# Side-chain swaps in a minibinder for a bacterial restriction endonuclease

The target is a bacterial restriction endonuclease, or possibly one domain of it.

Target sequence: MEGFDKFLQSIFKALKRSKTNEIFRDSSSLRNKIILVQDINARLLSELARRPQLMYELDSRKFEELVAKLLQDQGCEVNLTKNTRDGGYDIFCRMKAGPAHLTFLAECKRYAPHNKVGVEIIRGLYGVTETQKANLGLVITTSSFTKDAQEEKLRIGPRIDLKDYSDLCNWLSAYTIIG

Starting minibinder sequence: SMSIKEFFEMALARIIIHQMAEDNGIEKLRKLSDEKLKELLRMAYDMQGFEYTDEEFENFAKKVLEAREEFLNQ

Folding the sequences together gives this model.
Amino acid sequence: MEGFDKFLQSIFKALKRSKTNEIFRDSSSLRNKIILVQDINARLLSELARRPQLMYELDSRKFEELVAKLLQDQGCEVNLTKNTRDGGYDIFCRMKAGPAHLTFLAECKRYAPHNKVGVEIIRGLYGVTETQKANLGLVITTSSFTKDAQEEKLRIGPRIDLKDYSDLCNWLSAYTIIG
Amino acid sequence: SMSIKEFFEMALARIIIHQMAEDNGIEKLRKLSDEKLKELLRMAYDMQGFEYTDEEFENFAKKVLEAREEFLNQ
């Protein structure tokens, strides 16, 4: 049926952005940006899981390292940039999602609880995600998102997503049982 | 709340469904049976050369079906 072939092409289109990111697999450039997140050890993770408010004591770079470690522990291939302004994102990830690989860019905002992430951050990362042809842009903060930022995520659709303090607590909860 | 792995699986499932709806229209997506949607996914994965087990495929296909229901019930 003709409709079956058109649906198939739509699925290919959704999956092809993963293959397009192979252009960014220049091994010398990517390997130079890969930083092992060994400074985030199991004891620190256990403490943060029990007392997530300690994330506010991390400086911005340490917070980026924490997020990269959490992603790496879940099987993501992570590249933590050396500079926040290096390409407009902090973390490049590739992870198997079902039978396919998902590539994503993460931007980390270690903000005080009252300092909400605004729409300009969402738009900025989405623009970089489109330019870099990643599958997903992920904004991650220790605080929360303004209503305008949340509305912008809904308007953009599934290629951008938002993670706040509560989401980070959920991610950290896997480390509470480590004695 | 979801594990990180489940989050990313659902993210890809939603991207697939959104693309299908955008290209084909919501009503055609609504009328597509669960069985035909899974057939399309398997064909796409086989043609891309992905290696997977039947269990891995069925688990992900379930998430795509959930993403479609979520999308259509908004």

All structures and outcomes here come from a structure prediction model, not from measurement, and real binding may differ.

## 1. H18K and N24Q

In the starting design, binder H18 rests against target P158. Binder N24 lies against target K6 and F7 and hydrogen-bonds to S10. Per the model, H18K with N24Q probably lowers affinity for the target.

The lysine keeps P158 and adds a hydrogen bond to the backbone of target I156. The longer glutamine loses the S10 bond, and nearby binder D23 loses its backbone hydrogen bond to target K6. These losses may outweigh the gain, though neither swap is tested alone. The starting design remains the running best.

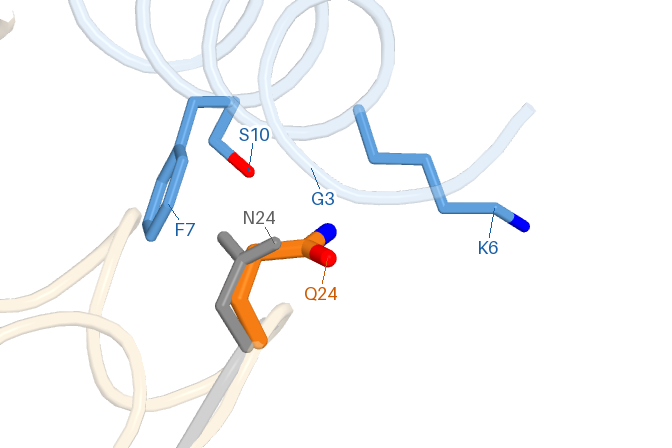
N24Q beside target G3, K6, F7 and S10, with the old side chain in gray, the new one in orange and target residues in blue. Throughout, dashed lines are the polar contacts of just the one model drawn; the discussion ignores those that don't recur across predictions.

## 2. M20Y and L40F

Binder M20 touches target F7, S10 and I11, while L40, in the binder's third helix, meets target F4, F7 and L8. In the variant with M20Y and L40F, predicted recognition of the target is poorer.

The tyrosine gives up target I11, and the phenylalanine gives up L8. Rigid rings may fit this hydrophobic helix face less well than aliphatic chains do. Both swaps are dropped.

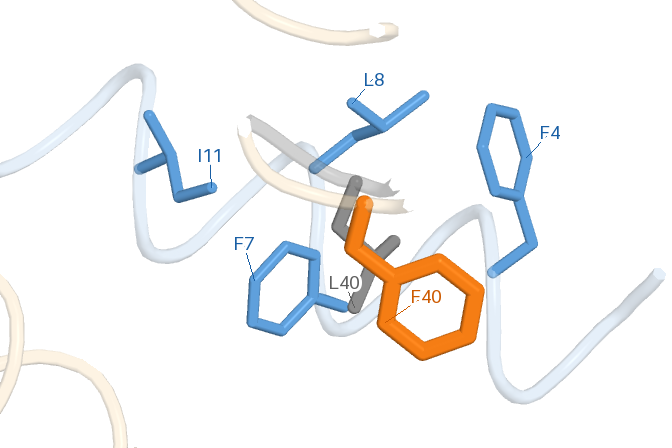
L40F with target F4, F7, L8 and I11.

## 3. I4T and I15Y

Both positions lie on the binder's first helix. I4 contacts target Q74 and W171, and I15 contacts target A14, P158 and R159. Swapping in I4T and I15Y is expected to leave a much weaker binder.

The model finds no reliable placement for this variant. Threonine offers less hydrophobic surface and tyrosine demands more room, so either could disturb the fit. Neither is kept.

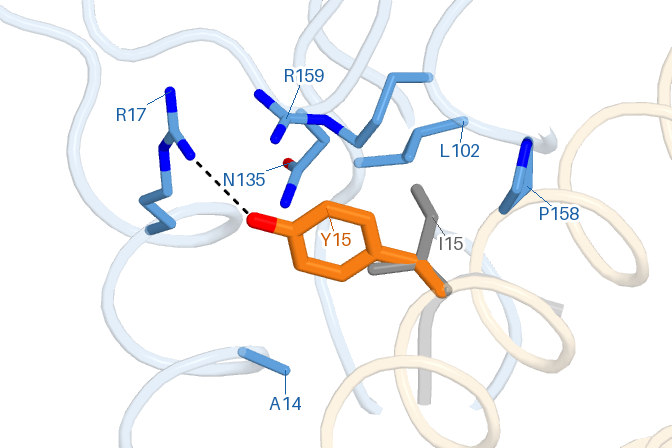
I15Y among target A14, R17, L102, N135, P158 and R159.

## 4. E56L

E56, in the binder's fourth helix, forms a salt bridge with target K96. E56L weakens predicted binding.

The variant's position on the target becomes uncertain. Leucine cannot pair with a lysine's charge, which suggests that the salt bridge helps hold this part of the binder in place. The glutamate stays.

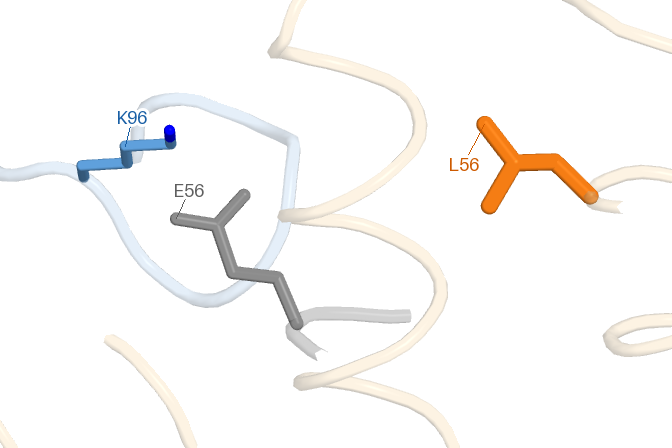
E56L near target K96, with the variant laid onto the earlier design's pose.

## 5. F8W

Binder F8 sits in a hydrophobic patch formed by target L71, M95, L102, F104, L136 and L138. With F8W, computed binding comes out about equal to that of the running best.

Tryptophan retains M95, L102 and F104, loses the other leucines and hydrogen-bonds to target Q74. Binder Q19 also gains a hydrogen bond to target R159. Gains and losses seem to cancel, and F8 is retained.

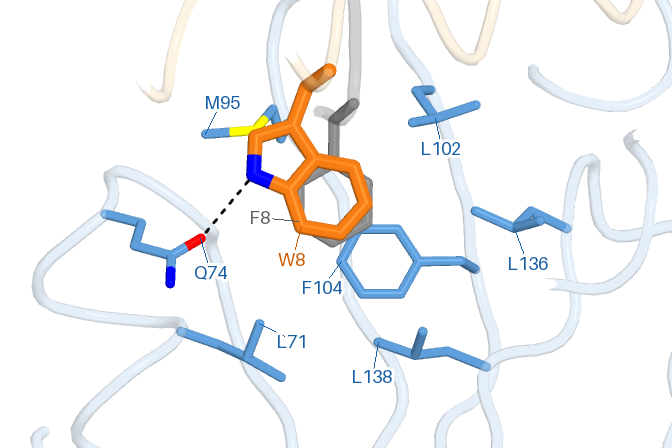
F8W with target L71, Q74, M95, L102, F104, L136 and L138.

## 6. K5I, A11K and L12F

Binder K5 touches target M95, and binder A11 only grazes target L136. Binder L12 lies against target L15, A97 and L102. In the variant with K5I, A11K and L12F, the modelled interaction with the target is weakened.

No dependable arrangement of the complex emerges. A long, charged lysine or a bulky ring may crowd the hydrophobic contact, but the swaps cannot be judged separately. All are discarded.

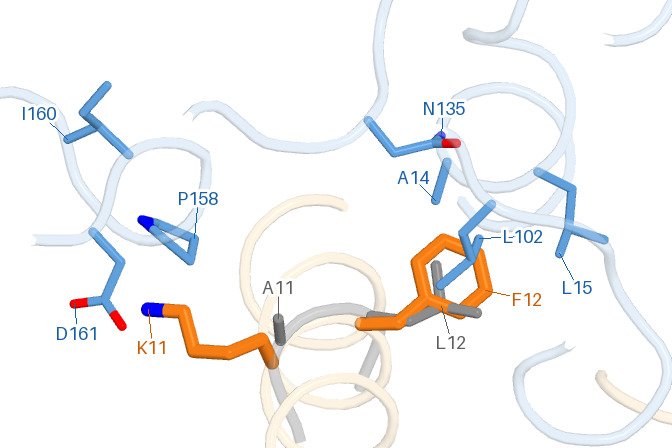
L12F and A11K near target A14, L15, L102, N135, P158, I160 and D161.

## 7. R14E and L40K

Binder R14 makes only marginal contact with target P158, whereas binder L40 covers target F4, F7 and L8. Per the model, R14E with L40K probably reduces affinity.

The glutamate remains peripheral. The lysine forms a salt bridge with target D5 but leaves F4 and L8. As in step 2, replacing L40 costs the L8 contact, so leucine probably suits this spot, although the charge reversal at position 14 could also matter. The running best is unchanged.

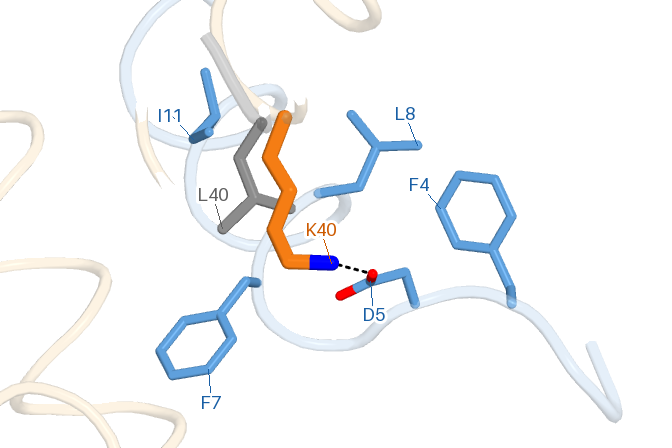
L40K with target F4, D5, F7, L8 and I11.

## 8. K5R and Q48M

Binder K5 leans on target M95, and Q48, in the binder's third helix, meets target F12. In the variant with K5R and Q48M, predicted recognition of the target is better.

Arginine keeps the M95 contact. Methionine reaches target L15 and K19 as well as F12, with a backbone hydrogen bond to K19. A flexible nonpolar chain plausibly suits this surface better than an amide does, though its share of the gain is not isolated. Both swaps enter the running best.

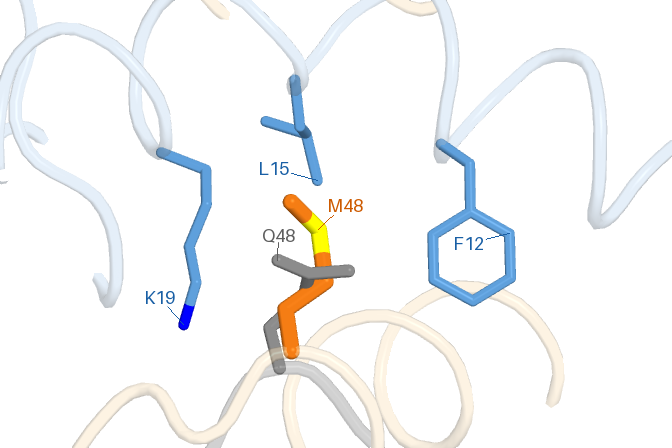
Q48M with target F12, L15 and K19.

## 9. A11F, Q19E and E56A

Binder A11 sits at the fringe of target L136. Binder Q19 touches target S10, K13 and A14, and binder E56 pairs with target K96. Swapping in A11F, Q19E and E56A is predicted to leave a far weaker binder.

The model cannot place it with confidence. This variant removes the acid at position 56, as in step 4, and enlarges position 11, as in step 6. Either may contribute, as may the new charge at position 19. None is carried forward.

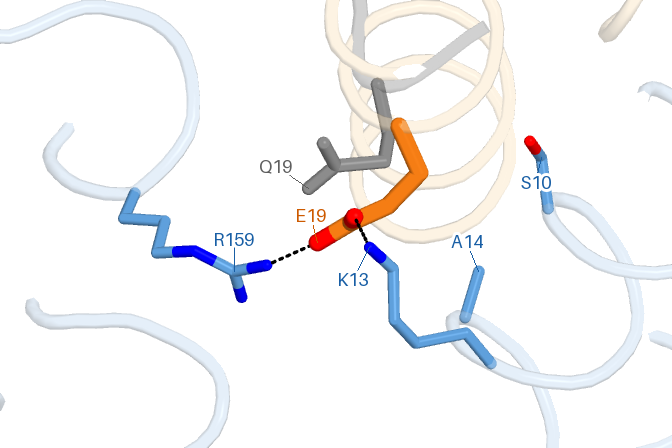
Q19E near target S10, K13, A14 and R159.

## 10. F8R, E9N and F57W

In the running best, binder F8 nestles against target L71, M95, L102 and F104. Binder E9 touches target A97, and binder F57 just brushes target P99. Together, F8R, E9N and F57W sharply weaken predicted binding.

The complex has no trustworthy geometry. Putting a charged arginine into a hydrophobic patch is a likely cause, but the other swaps may add to it. The running best stands.

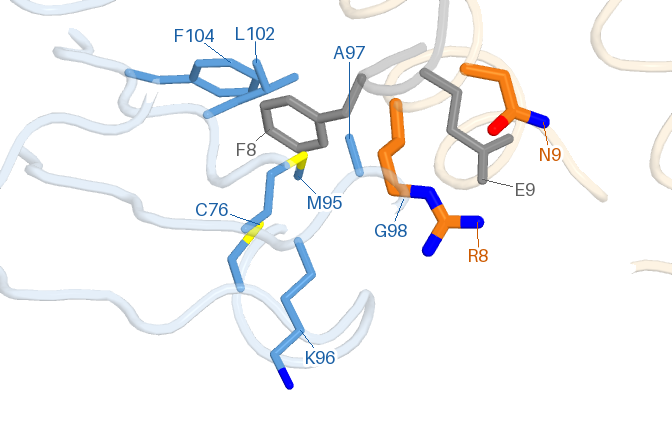
F8R and E9N near target C76, M95, K96, A97, G98, L102 and F104.

## 11. N24Y

Binder N24 still hydrogen-bonds to target S10 and lies against K6 and F7. With N24Y, modelled binding comes out weaker than for the running best.

Tyrosine adds contact with target G3 and a hydrogen bond to the K6 backbone, yet loses the S10 bond, just as glutamine does in step 1. This single swap suggests that the short asparagine's reach to S10 is worth more than added surface. N24 stays.

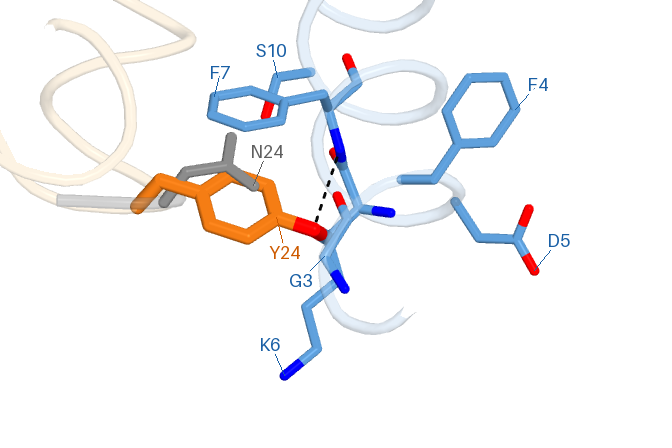
N24Y with target G3, F4, D5, K6, F7 and S10.

## 12. S1Q

S1, at the binder's N-terminus, scarcely reaches target N170. In the S1Q variant, the predicted interaction with the target is preserved.

Glutamine skims target N170 and S173 without settling against either. This end of the chain probably contributes little, and the swap is not adopted.

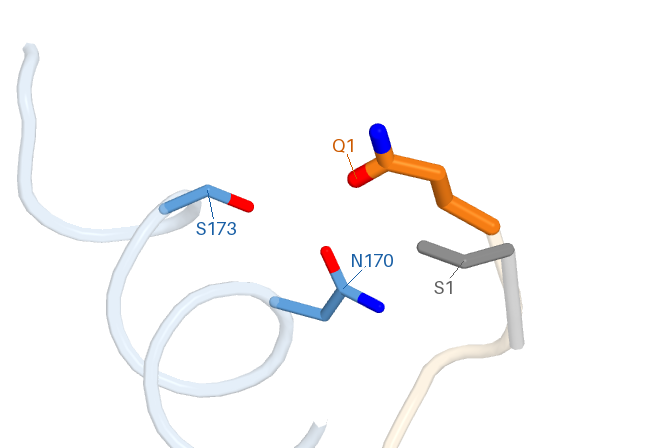
S1Q near target N170 and S173.

## 13. F7Y, Y45L and F71L

Binder F7 lies against target L138, D161 and K163, and binder Y45 against target L15 and P99. Binder F71 has no consistent contact with the target. Per the model, the combination of F7Y, Y45L and F71L probably boosts affinity.

The new tyrosine keeps L138 and K163 and hydrogen-bonds to D161, presumably through its added hydroxyl. Leucine at position 45 picks up target A100, while position 71 still makes no lasting contact. Binder E9 also gains a hydrogen bond to the backbone of target G98. Better polar pairing and a closer fit could both help, but no single swap can claim the gain. All three join the running best.

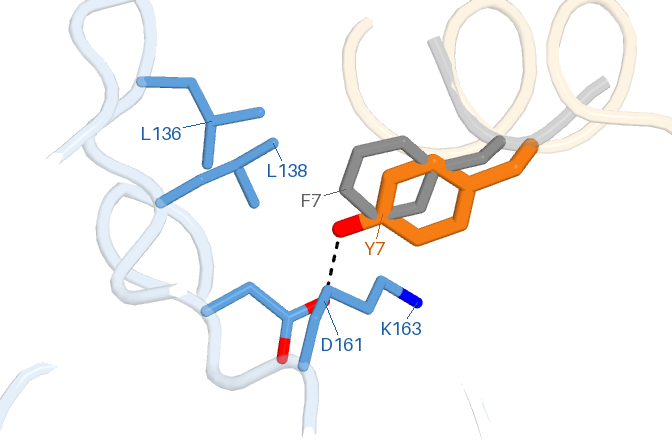
F7Y with target L136, L138, D161 and K163.

## 14. M20A

Binder M20 spans target F7, S10 and I11. In the M20A variant, computed recognition of the target is intact.

Alanine touches only F7, and binder K28 now meets that ring too. Much of the methionine's contact seems dispensable, so its lost I11 contact is an unlikely explanation for step 2. With nothing gained, M20 remains.

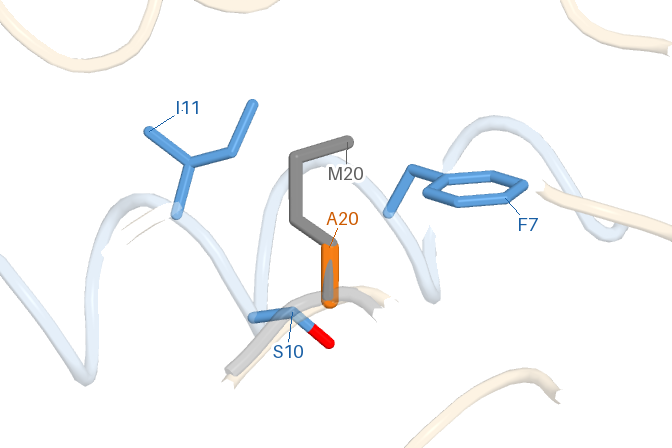
M20A with target F7, S10 and I11.

## 15. F50D

F50, in the loop after the binder's third helix, now touches target L15, K19 and A100. Swapping in F50D is expected to leave a stronger binder of the target.

Aspartate trades those contacts for a salt bridge with target K19 and a hydrogen bond to H101. A small acid probably complements these polar side chains better than a ring does. As the only swap, F50D accounts for the gain, and it enters the running best.

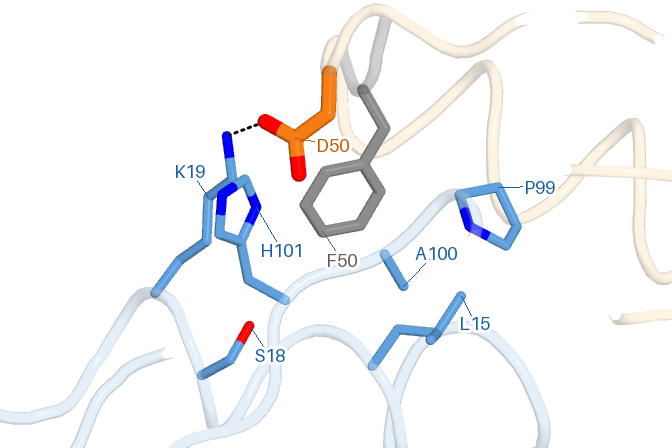
F50D among target L15, S18, K19, P99, A100 and H101.

## 16. F8L, Q19D and N24F

Binder F8 occupies the patch around target M95, L102 and F104. Binder Q19 touches target S10, K13 and A14, and binder N24 hydrogen-bonds to target S10. Together, F8L, Q19D and N24F weaken predicted binding.

Leucine loses target L71, L136 and L138, though tryptophan does so without a net penalty in step 5. Aspartate leaves its old partners for a salt bridge with target R159. Phenylalanine cannot hydrogen-bond to S10, and binder D23 loses its salt bridge with target K13. The disrupted polar network is a plausible cause, consistent with steps 1 and 11. The swaps are dropped.

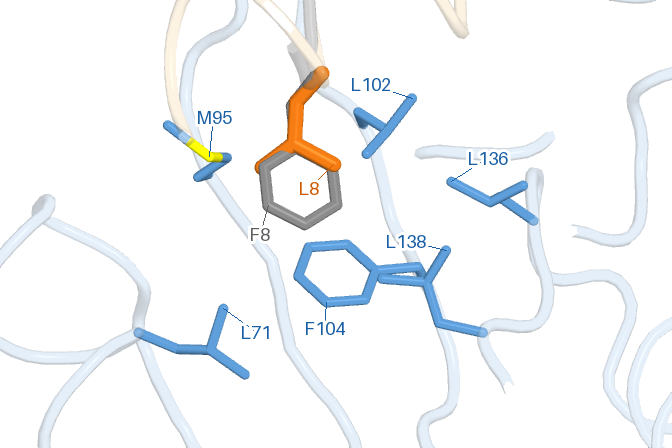
F8L with target L71, M95, L102, F104, L136 and L138.

## The resulting design

The overall best is the design from step 15, carrying K5R, F7Y, Y45L, Q48M, F50D and F71L. It is predicted to bind far better than the starting design, and its interface is modelled with confidence.

Final sequence: SMSIREYFEMALARIIIHQMAEDNGIEKLRKLSDEKLKELLRMALDMMGDEYTDEEFENFAKKVLEAREELLNQ

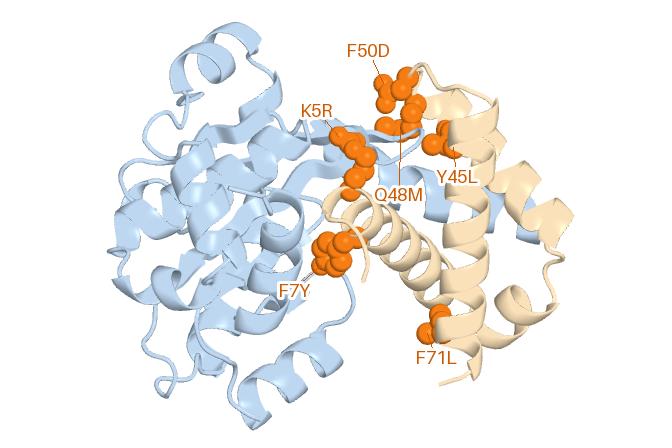
The whole final complex, with the target in pale blue, the binder in pale orange and side chains that differ from the start as orange spheres.

## What this target wants from a binder

The predictions favor hydrophobic side chains against two target surfaces. On the patch around target M95, L102 and F104, binder position 8 does well with a large aromatic, flanked by I4, L12, I15 and a small A11. Along the target helix bearing F4, F7, L8, F12 and L15, the favored design uses aliphatic L40, L45 and M48. Most of these preferences rest on combined swaps and are tentative.

The clearest evidence concerns polar partners. The model favors acids at binder positions 50 and 56, facing target K19 and K96, and asparagine at position 24 for target S10. Tyrosine at position 7, facing target D161, belongs to a favorable combination. Positions 1 and 20 tolerate the single swaps tried.

The predictions argue against enlarging position 24 or removing the acid at 56 and, less directly, against positive charge at 8 or 40, bulk at 11 and an acid at 19. A new salt bridge or hydrogen bond does not guarantee better predicted binding, because it must be weighed against the contacts it displaces.